# Substitutions in a minibinder against an L,D-TPase catalytic domain

The starting design is a 70-residue minibinder with a helix and three strands at or near the interface. Its target is an L,D-TPase catalytic domain-containing protein from Bacillales.

Target sequence: MKGVIGKNGFTTSKKEGDGKSPVGIYSFGTAFGSETKPGGLKLGYKKTTEYDYWIDDQTSQDYNKWKTYKGNPADKWKSFERMNHELYKYGTVIHYNTNPIVKGKGSAIFLHVWRGETKPTAGCVAMAEKNVLALLKWLDPAQEPHIIMGTEESLKSVK

Starting design: MIDKKEAIEDVIELLEEFKKSGELKGLDPDTPVLVFVRKLDDDSYDIIVIYGGDDGVFFEFLKARRRRRR

This is the structural model for those sequences.
């Protein structure tokens, strides 16, 4: 099983737009995808549409949240991700900076489908579609699943 | 709820055990890891460890069932 992370590696001090993946331990949120919910998933599942966004606008009260909006998103937000996307065919939220949300500390950290094994992300964790599906089926909320990510050295500094 | 500090400490200890056993020979402290953890019961959890280099290539070297006594 292979995966990729942010193009600028790991950080213990993530900021919006730094191209880095956050060192630490994080729970998982909702699963999502463009397809009907795959069999065997135990996470909640949101089937995406063209009206689904993740807000990375640092000036918005909606920063680092999923929003559904049928109007023009540029009327509400200066910046956002479209959730109905090829790379988000299957994925799940990694709860970095979600409780509480601190504006500017980074947003939109998911496990999702990669562009390829040599193509890093802007901060997400990405894998081949088959491995994303296998992990999604492995994740059961009743078992309190988490991801721990970083280097051995950086993980020693997590509080 | 999982004790996050203990889980990190257990993962670090597990990585050190793999280094000593020769399963991760040559792994240095700067090697990136992705570890998926799920609780099995009050004293144990199931783990998937993925480790690799800076070029975004990670090799799965397998799960461990970690049992804790306090």
């Amino acid at each position: 099983m292979k995966g990729v992370i942010g193009k600028n590696g790991f950080t213990t001090s993530k900021k919006e737009g730094d191209g880095k993946s956050p060192v630490g331990i994080y729970s998982f949120g909702t699963a999502f995808g463009s397809e009907t919910k795959p069999g065997g998933l135990k996470l909640g599942y949101k089937k995406t549409t063209e009206y689904d966004y993740w807000i990375d606008d640092q000036t918005s009260q909606d920063y680092n949240k999923w929003k559904t909006y049928k109007g023009n998103p540029a009327d509400k937000w200066k910046s956002f991700e479209r959730m109905n996307h090829e790379l988000y065919k299957y994925g799940t939220v990694i709860h970095y900076n979600t409780n509480p949300i601190v504006k500017g500390k980074g947003s939109a950290i998911f496990l999702h489908v990669w562009r390829g094994e040599t193509k890093p992300t802007a901060g997400c964790v990405a894998m081949a579609e088959k491995n994303v599906l296998a992990l999604l089926k492995w994740l059961d909320p009743a078992q309190e699943p988490h991801i721990i990510m970083g280097t051995e050295e950086s993980l020693k500094s997590v509080k | 709820m999982i004790d996050k500090k203990e889980a990190i400490e257990d993962v670090i200890e597990l990585l050190e055990e793999f280094k000593k056993s020769g399963e991760l020979k040559g792994l240095d402290p700067d090697t990136p890891v992705l570890v998926f953890v799920r609780k099995l019961d009050d004293d144990s959890y199931d783990i998937i460890v993925i480790y690799g280099g800076d070029d975004g290539v990670f090799f799965e070297f397998l799960k461990a069932r970690r049992r804790r006594r306090r």

All structures and binding effects described here are computed; none is measured.

The binder's first strand pairs with the target's backbone, from V33 opposite target G150 to K39 opposite target Q143. From that strand, L34 and F36 reach into hydrophobic patches, and R38 lies against target W138. The binder's helix covers target I25, I148 and L155, and its K19 forms a salt bridge with target E152.

Each round alters the best design so far, and its substitutions carry forward only if it ranks better.

## Round 1: R38→Y/D55→N/V57→I/F59→L

This combination ranks worse. Y38 keeps arginine's hydrogen bond to the backbone of target W138 and adds contact with L139, but neighboring binder K39 loses a backbone bond to target Q143. L59 reaches target K2, while the loop substitutions change little. Losing the long, charged arginine may be the cost.

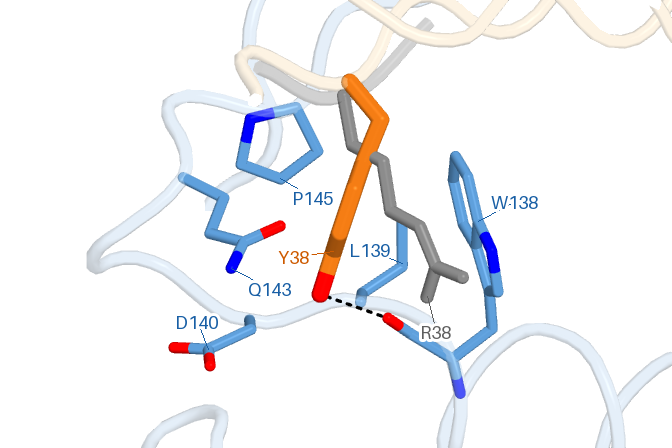
R38→Y beside target W138, L139, Q143 and P145, with the old side chain gray, the new one orange and the target blue. The close-ups each come from a single predicted structure, whose polar contacts are dashed; the discussion ignores those that don't recur across predictions.

## Round 2: I8→V/V11→A/K39→A

The prediction is essentially unchanged. In the helix, V8 no longer reaches target L155, and A11 only grazes target I148. A39 gives up side-chain contact with target Q143 but keeps the strand pairing, suggesting that lysine is dispensable there.

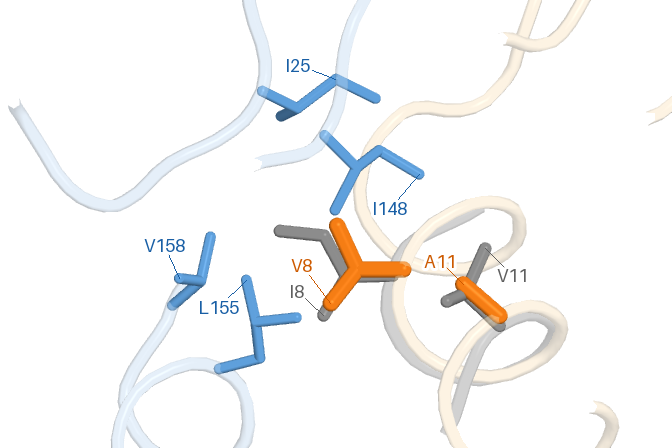
I8→V and V11→A facing target I25, I148, L155 and V158.

## Round 3: K19→R/F59→T

The pair is computed to be favorable and carries forward. R19 preserves the salt bridge to target E152, where its guanidinium group may offer better bonding geometry. On the third strand, T59 meets target K2, whereas phenylalanine only brushed target M1. Either substitution could be responsible.

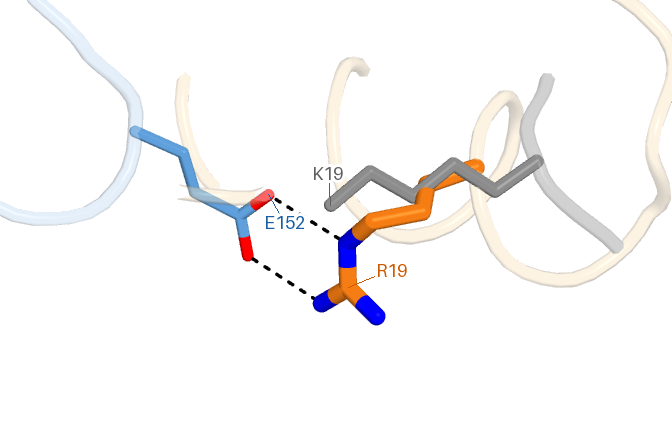
K19→R beside target E152.

## Round 4: P32→V/V37→T

These substitutions come out far behind in the prediction. V32 still touches target F10 but lacks proline's rigidity just before the pairing strand. The polar T37 keeps its backbone bond to target H146 while losing valine's packing there. The binder's N-terminus also loses its bonds to target E144.

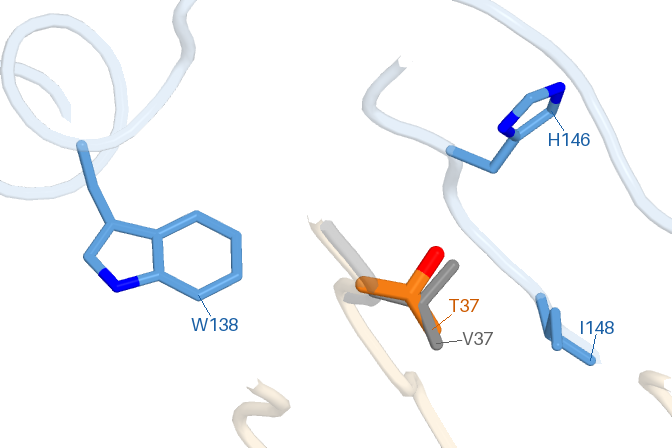
V37→T near target W138, H146 and I148.

## Round 5: M1→N/P32→F/K39→H

By the model, this variant is much less likely to bind. F32 spreads beyond target F10 to I5 and T151, and H39 adds contact with target E144, but binder N1 and I2 lose their bonds to that glutamate. As in round 4, a lost proline and a loosened N-terminus coincide, so their effects cannot be separated.

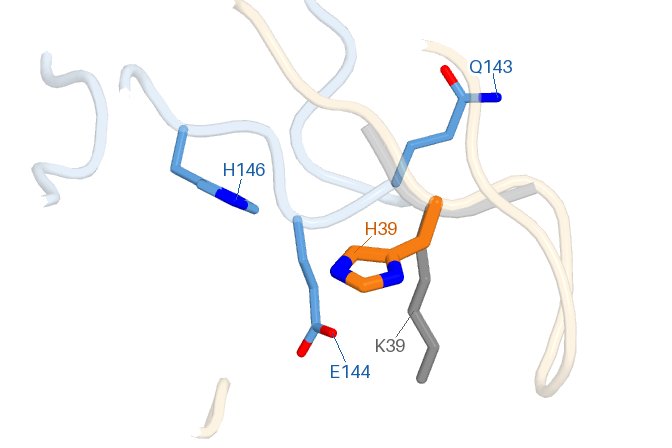
K39→H near target Q143, E144 and H146.

## Round 6: K4→L/V33→I/R38→N/F58→V

The set is expected to hurt. L4 gains contact with target H146, and I33 with target E152 and L155. However, the shorter N38 no longer reaches target P145, V58 gives up packing against target G3, I5 and F10, and binder I2 detaches. These losses may outweigh the gains.

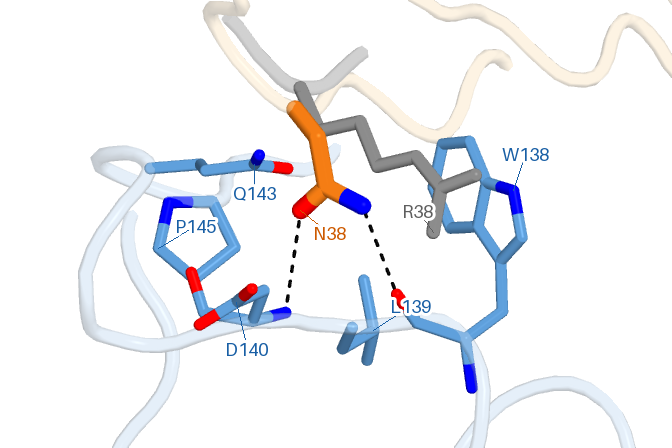
R38→N among target W138, D140, Q143 and P145.

## Round 7: I12→M/L34→F/F61→I

This design ranks worse. M12 extends to target E152, and F34 adds target G3, M127 and I147 to leucine's contacts, while I61 loses touch with target M1. The ring at 34 may crowd its pocket, or the loss at 61 may matter more.

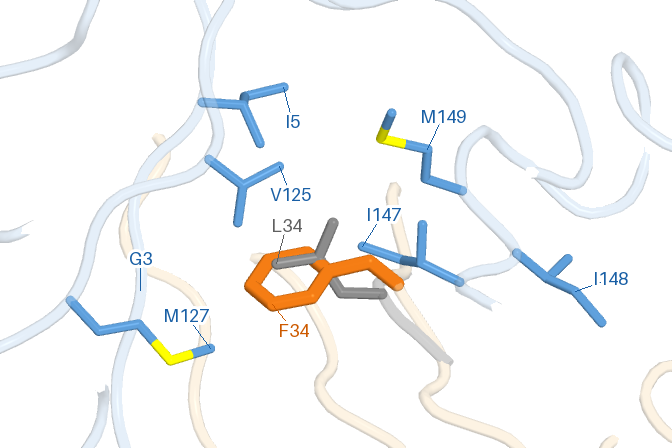
L34→F among target G3, I5, V125, M127, I147 and M149.

## Round 8: K4→E/K39→H/L40→Y/F58→H

The computed effect is about neutral. E4 still lies against target I25, H39 shifts its side chain from target Q143 to E144, and Y40 stays peripheral. H58 loses all steady contact, and binder I2 loses its bond to target E144, so neither interaction appears indispensable.

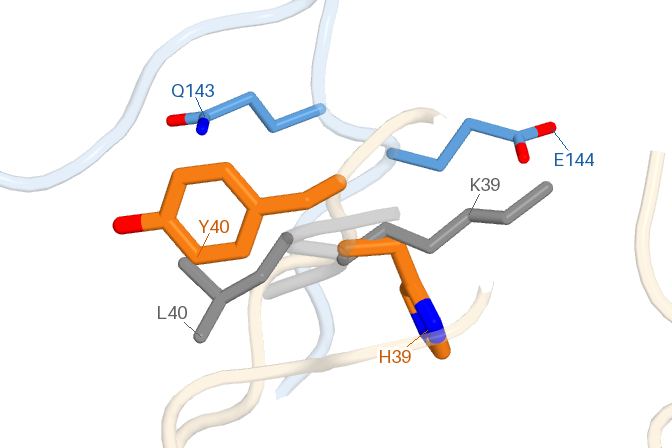
K39→H and L40→Y near target Q143 and E144.

## Round 9: I2→Y/F36→L/I48→Y

The three together are computed to be unfavorable. Y2 hydrogen-bonds to target H146, and Y48 stays against target W138. L36, however, no longer reaches target F28 or M127, which suggests that this hydrophobic pocket is better filled by phenylalanine.

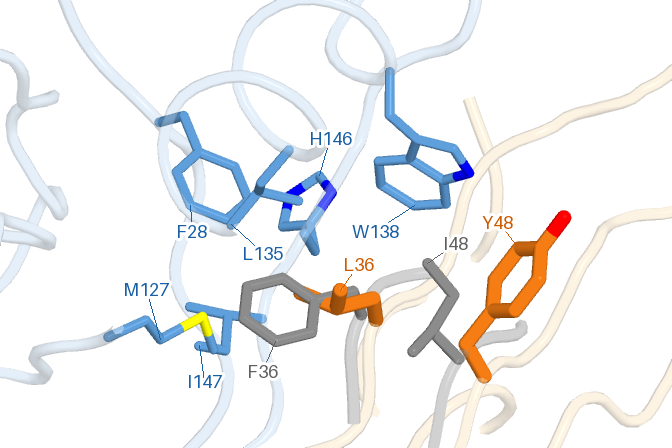
F36→L and I48→Y near target F28, M127, L135, W138 and I147.

## Round 10: K39→L/D46→E/D55→K/F58→L

This variant comes out ahead in the prediction and becomes the best design so far. E46, one methylene longer than aspartate, now hydrogen-bonds to target W138. L39 keeps its backbone bonds and leans on target E144, and binder R38 gains a bond to target Q143. L58 retains its backbone bond to target G3 and contact with I5, while K55 only skims target P120. The new polar bonds plausibly contribute, though nothing isolates them.

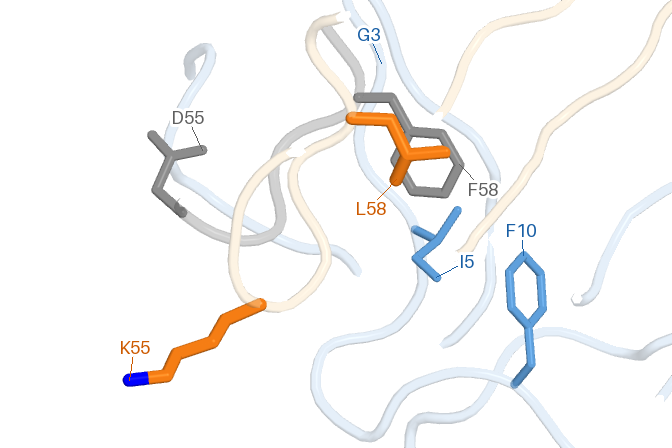
F58→L and D55→K, with target G3, I5 and F10.

## Round 11: T31→S/D54→E

The ranking hardly moves. Both are conservative loop substitutions: position 31 stays at the fringe of target G150, T151 and E152, and position 54 makes no lasting contact with either side chain.

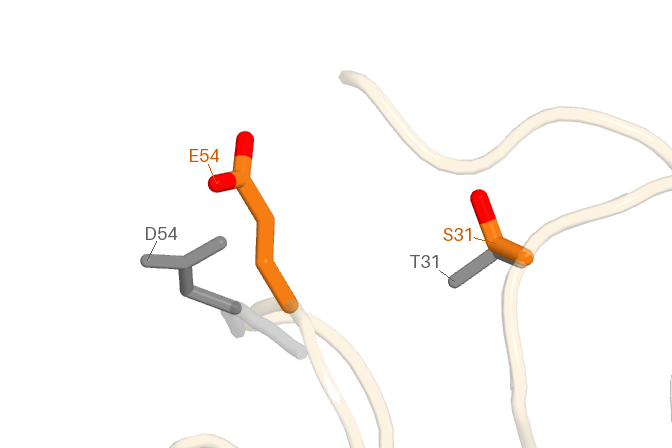
T31→S and D54→E, with no target residue close enough to draw.

## Round 12: K4→E/P32→R/L39→R/T59→D

The model finds this design less likely to bind. R39 forms a salt bridge with target E144, D59 meets target K2, and E4 and R32 keep their predecessors' contacts. Yet binder V35 and V37 lose their packing against target I148, and R38 its bond to target Q143. Removing the proline may unsettle the strand.

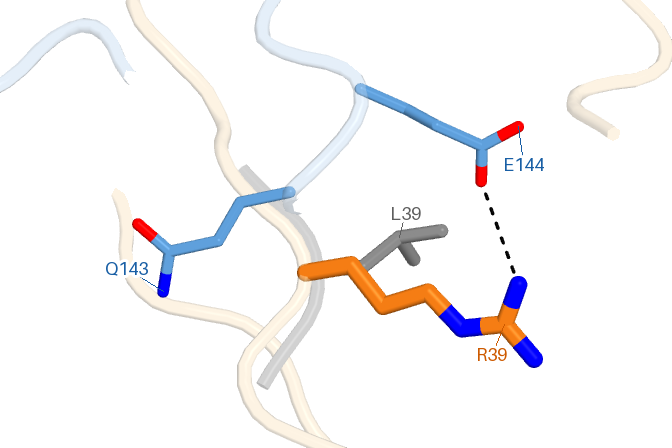
L39→R beside target Q143 and E144.

## Round 13: I8→Y/R38→F/L39→N/T59→W

These substitutions are expected to hurt. Y8 hydrogen-bonds to the backbone of target L155 but leaves V158, while N39 bonds to target E144 and W59 to target G3. F38 cannot make arginine's bonds to target W138 and Q143, and binder F36 loses contact with W138. Bonds added elsewhere apparently do not compensate.

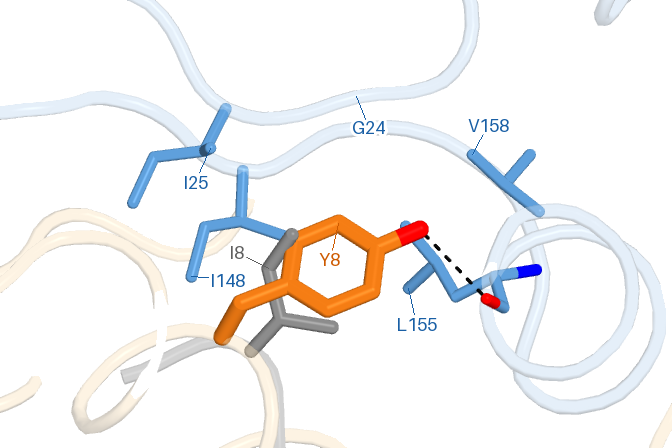
I8→Y among target G24, I25, I148, L155 and V158.

## Round 14: I2→V/D28→E/R38→F/L40→F

The result ranks worse. F40 gains contact with target Q143 and E28 remains marginal, but V2 lets go of target E144 and H146. F38 again forfeits arginine's hydrogen bonds, and binder F36 again leaves target W138, strengthening the inference that this site prefers arginine.

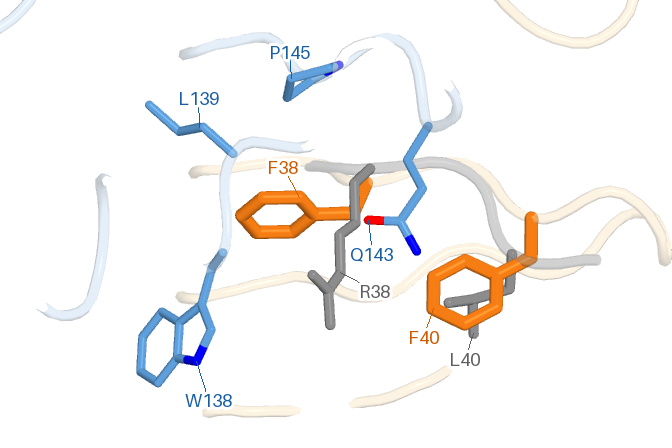
R38→F and L40→F near target W138, L139, Q143 and P145.

## Round 15: A7→V/L27→Y/D30→K

By the model, this variant is more likely to bind, and all three substitutions are kept. V7 rests against target I25, which alanine scarcely reached. Y27 lies along target E152 and hydrogen-bonds to it, where leucine had no steady contact. K30 meets target E153, putting a positive charge in place of a negative one near an acidic patch. Each may contribute.

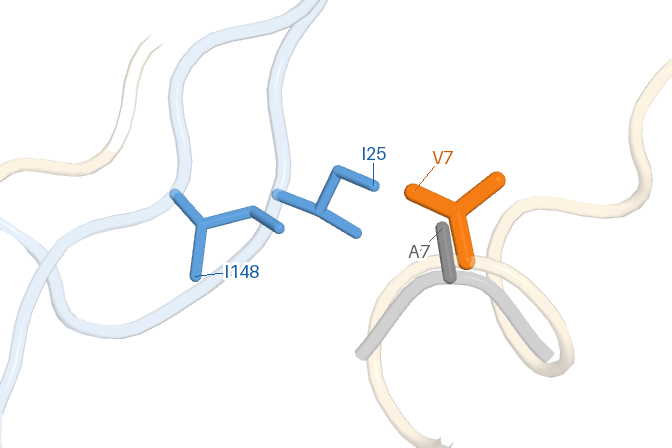
A7→V near target I25 and I148.

## Round 16: I8→L/L15→T/F61→H

This set is computed to be strongly unfavorable. H61 adds a backbone hydrogen bond to target M1 and T15 touches target E152, but L8 loses target I25. Binder Y27 also stops resting against E152, and R38 loses its bond to target Q143. The polar threonine might disturb the binder's own helix packing.

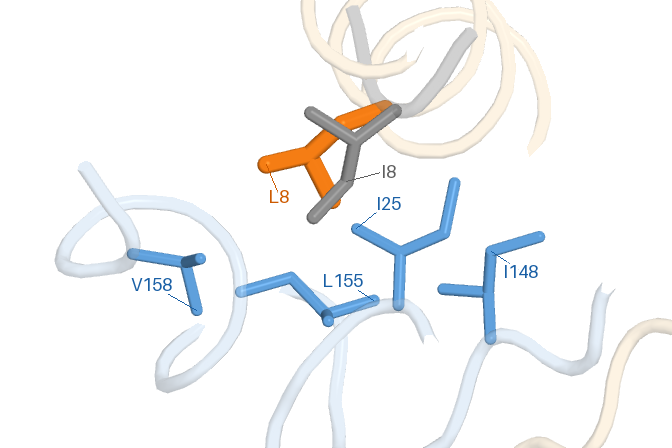
I8→L facing target I25, I148, L155 and V158.

## Round 17: L15→M/L39→M/E46→K

The variant ranks far worse. M15 touches target E152, and M39 keeps the strand pairing but loses target E144. K46 trades glutamate's hydrogen bond to target W138 for simple contact, and it may repel binder R38, which engages the same tryptophan. The contacts alone do not explain so large a drop.

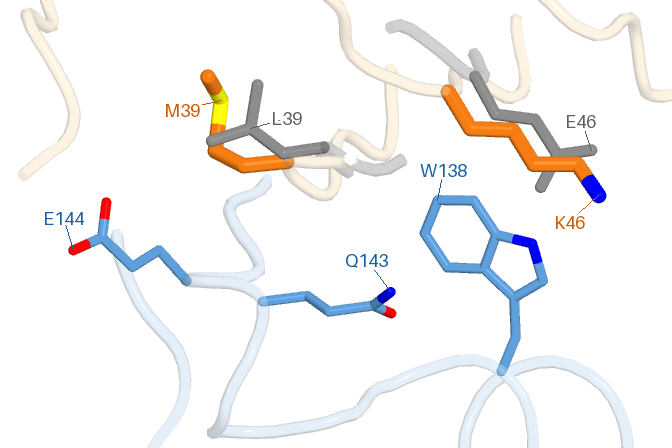
L39→M and E46→K near target W138, Q143 and E144.

## The final design

The best design overall comes from round 15 and carries A7→V/K19→R/L27→Y/D30→K/K39→L/D46→E/D55→K/F58→L/F59→T. It ranks far better than the start, and its interface is predicted with confidence.

Final design: MIDKKEVIEDVIELLEEFRKSGELKGYDPKTPVLVFVRLLDDDSYEIIVIYGGDKGVLTEFLKARRRRRR

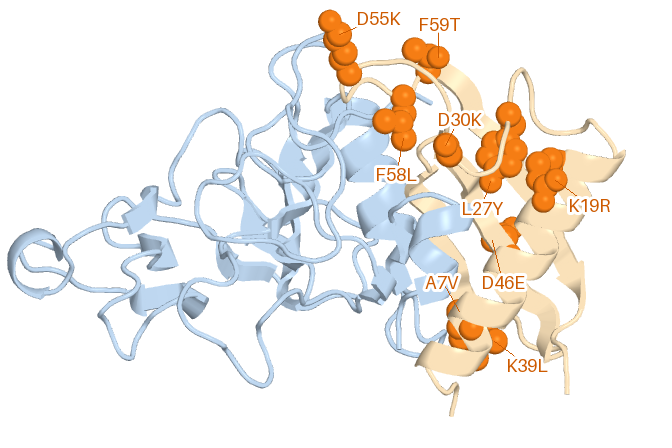
The final complex, with the target pale blue, the binder pale orange and side chains that differ from the start as orange spheres.

## What this target wants from a binder

The predictions favor a strand, binder positions 33 to 39, paired with the target's backbone between Q143 and G150. It carries leucine at 34 against target V125 and M149, and phenylalanine at 36 among target F28, L135, W138 and I147. Around target W138, the favored arrangement is arginine at 38 and glutamate at 46 for hydrogen bonds, with isoleucine at 48.

On the helix, branched hydrophobic side chains at 7, 8, 11 and 12 cover target I25, I148 and L155. The acidic target residues E152 and E153 suit hydrogen-bond donors and positive charge, supplied by binder R19, Y27 and K30. Binder positions 31, 39, 54 and 58 tolerate some variation.

The predictions argue against replacing binder P32 or R38 and, on fewer examples, L15 or F61, as well as against shrinking F36 or reversing the charge at 46. Every round that did so falls behind, although always with other substitutions present. Extra contact from a larger side chain is not enough by itself to improve predicted binding.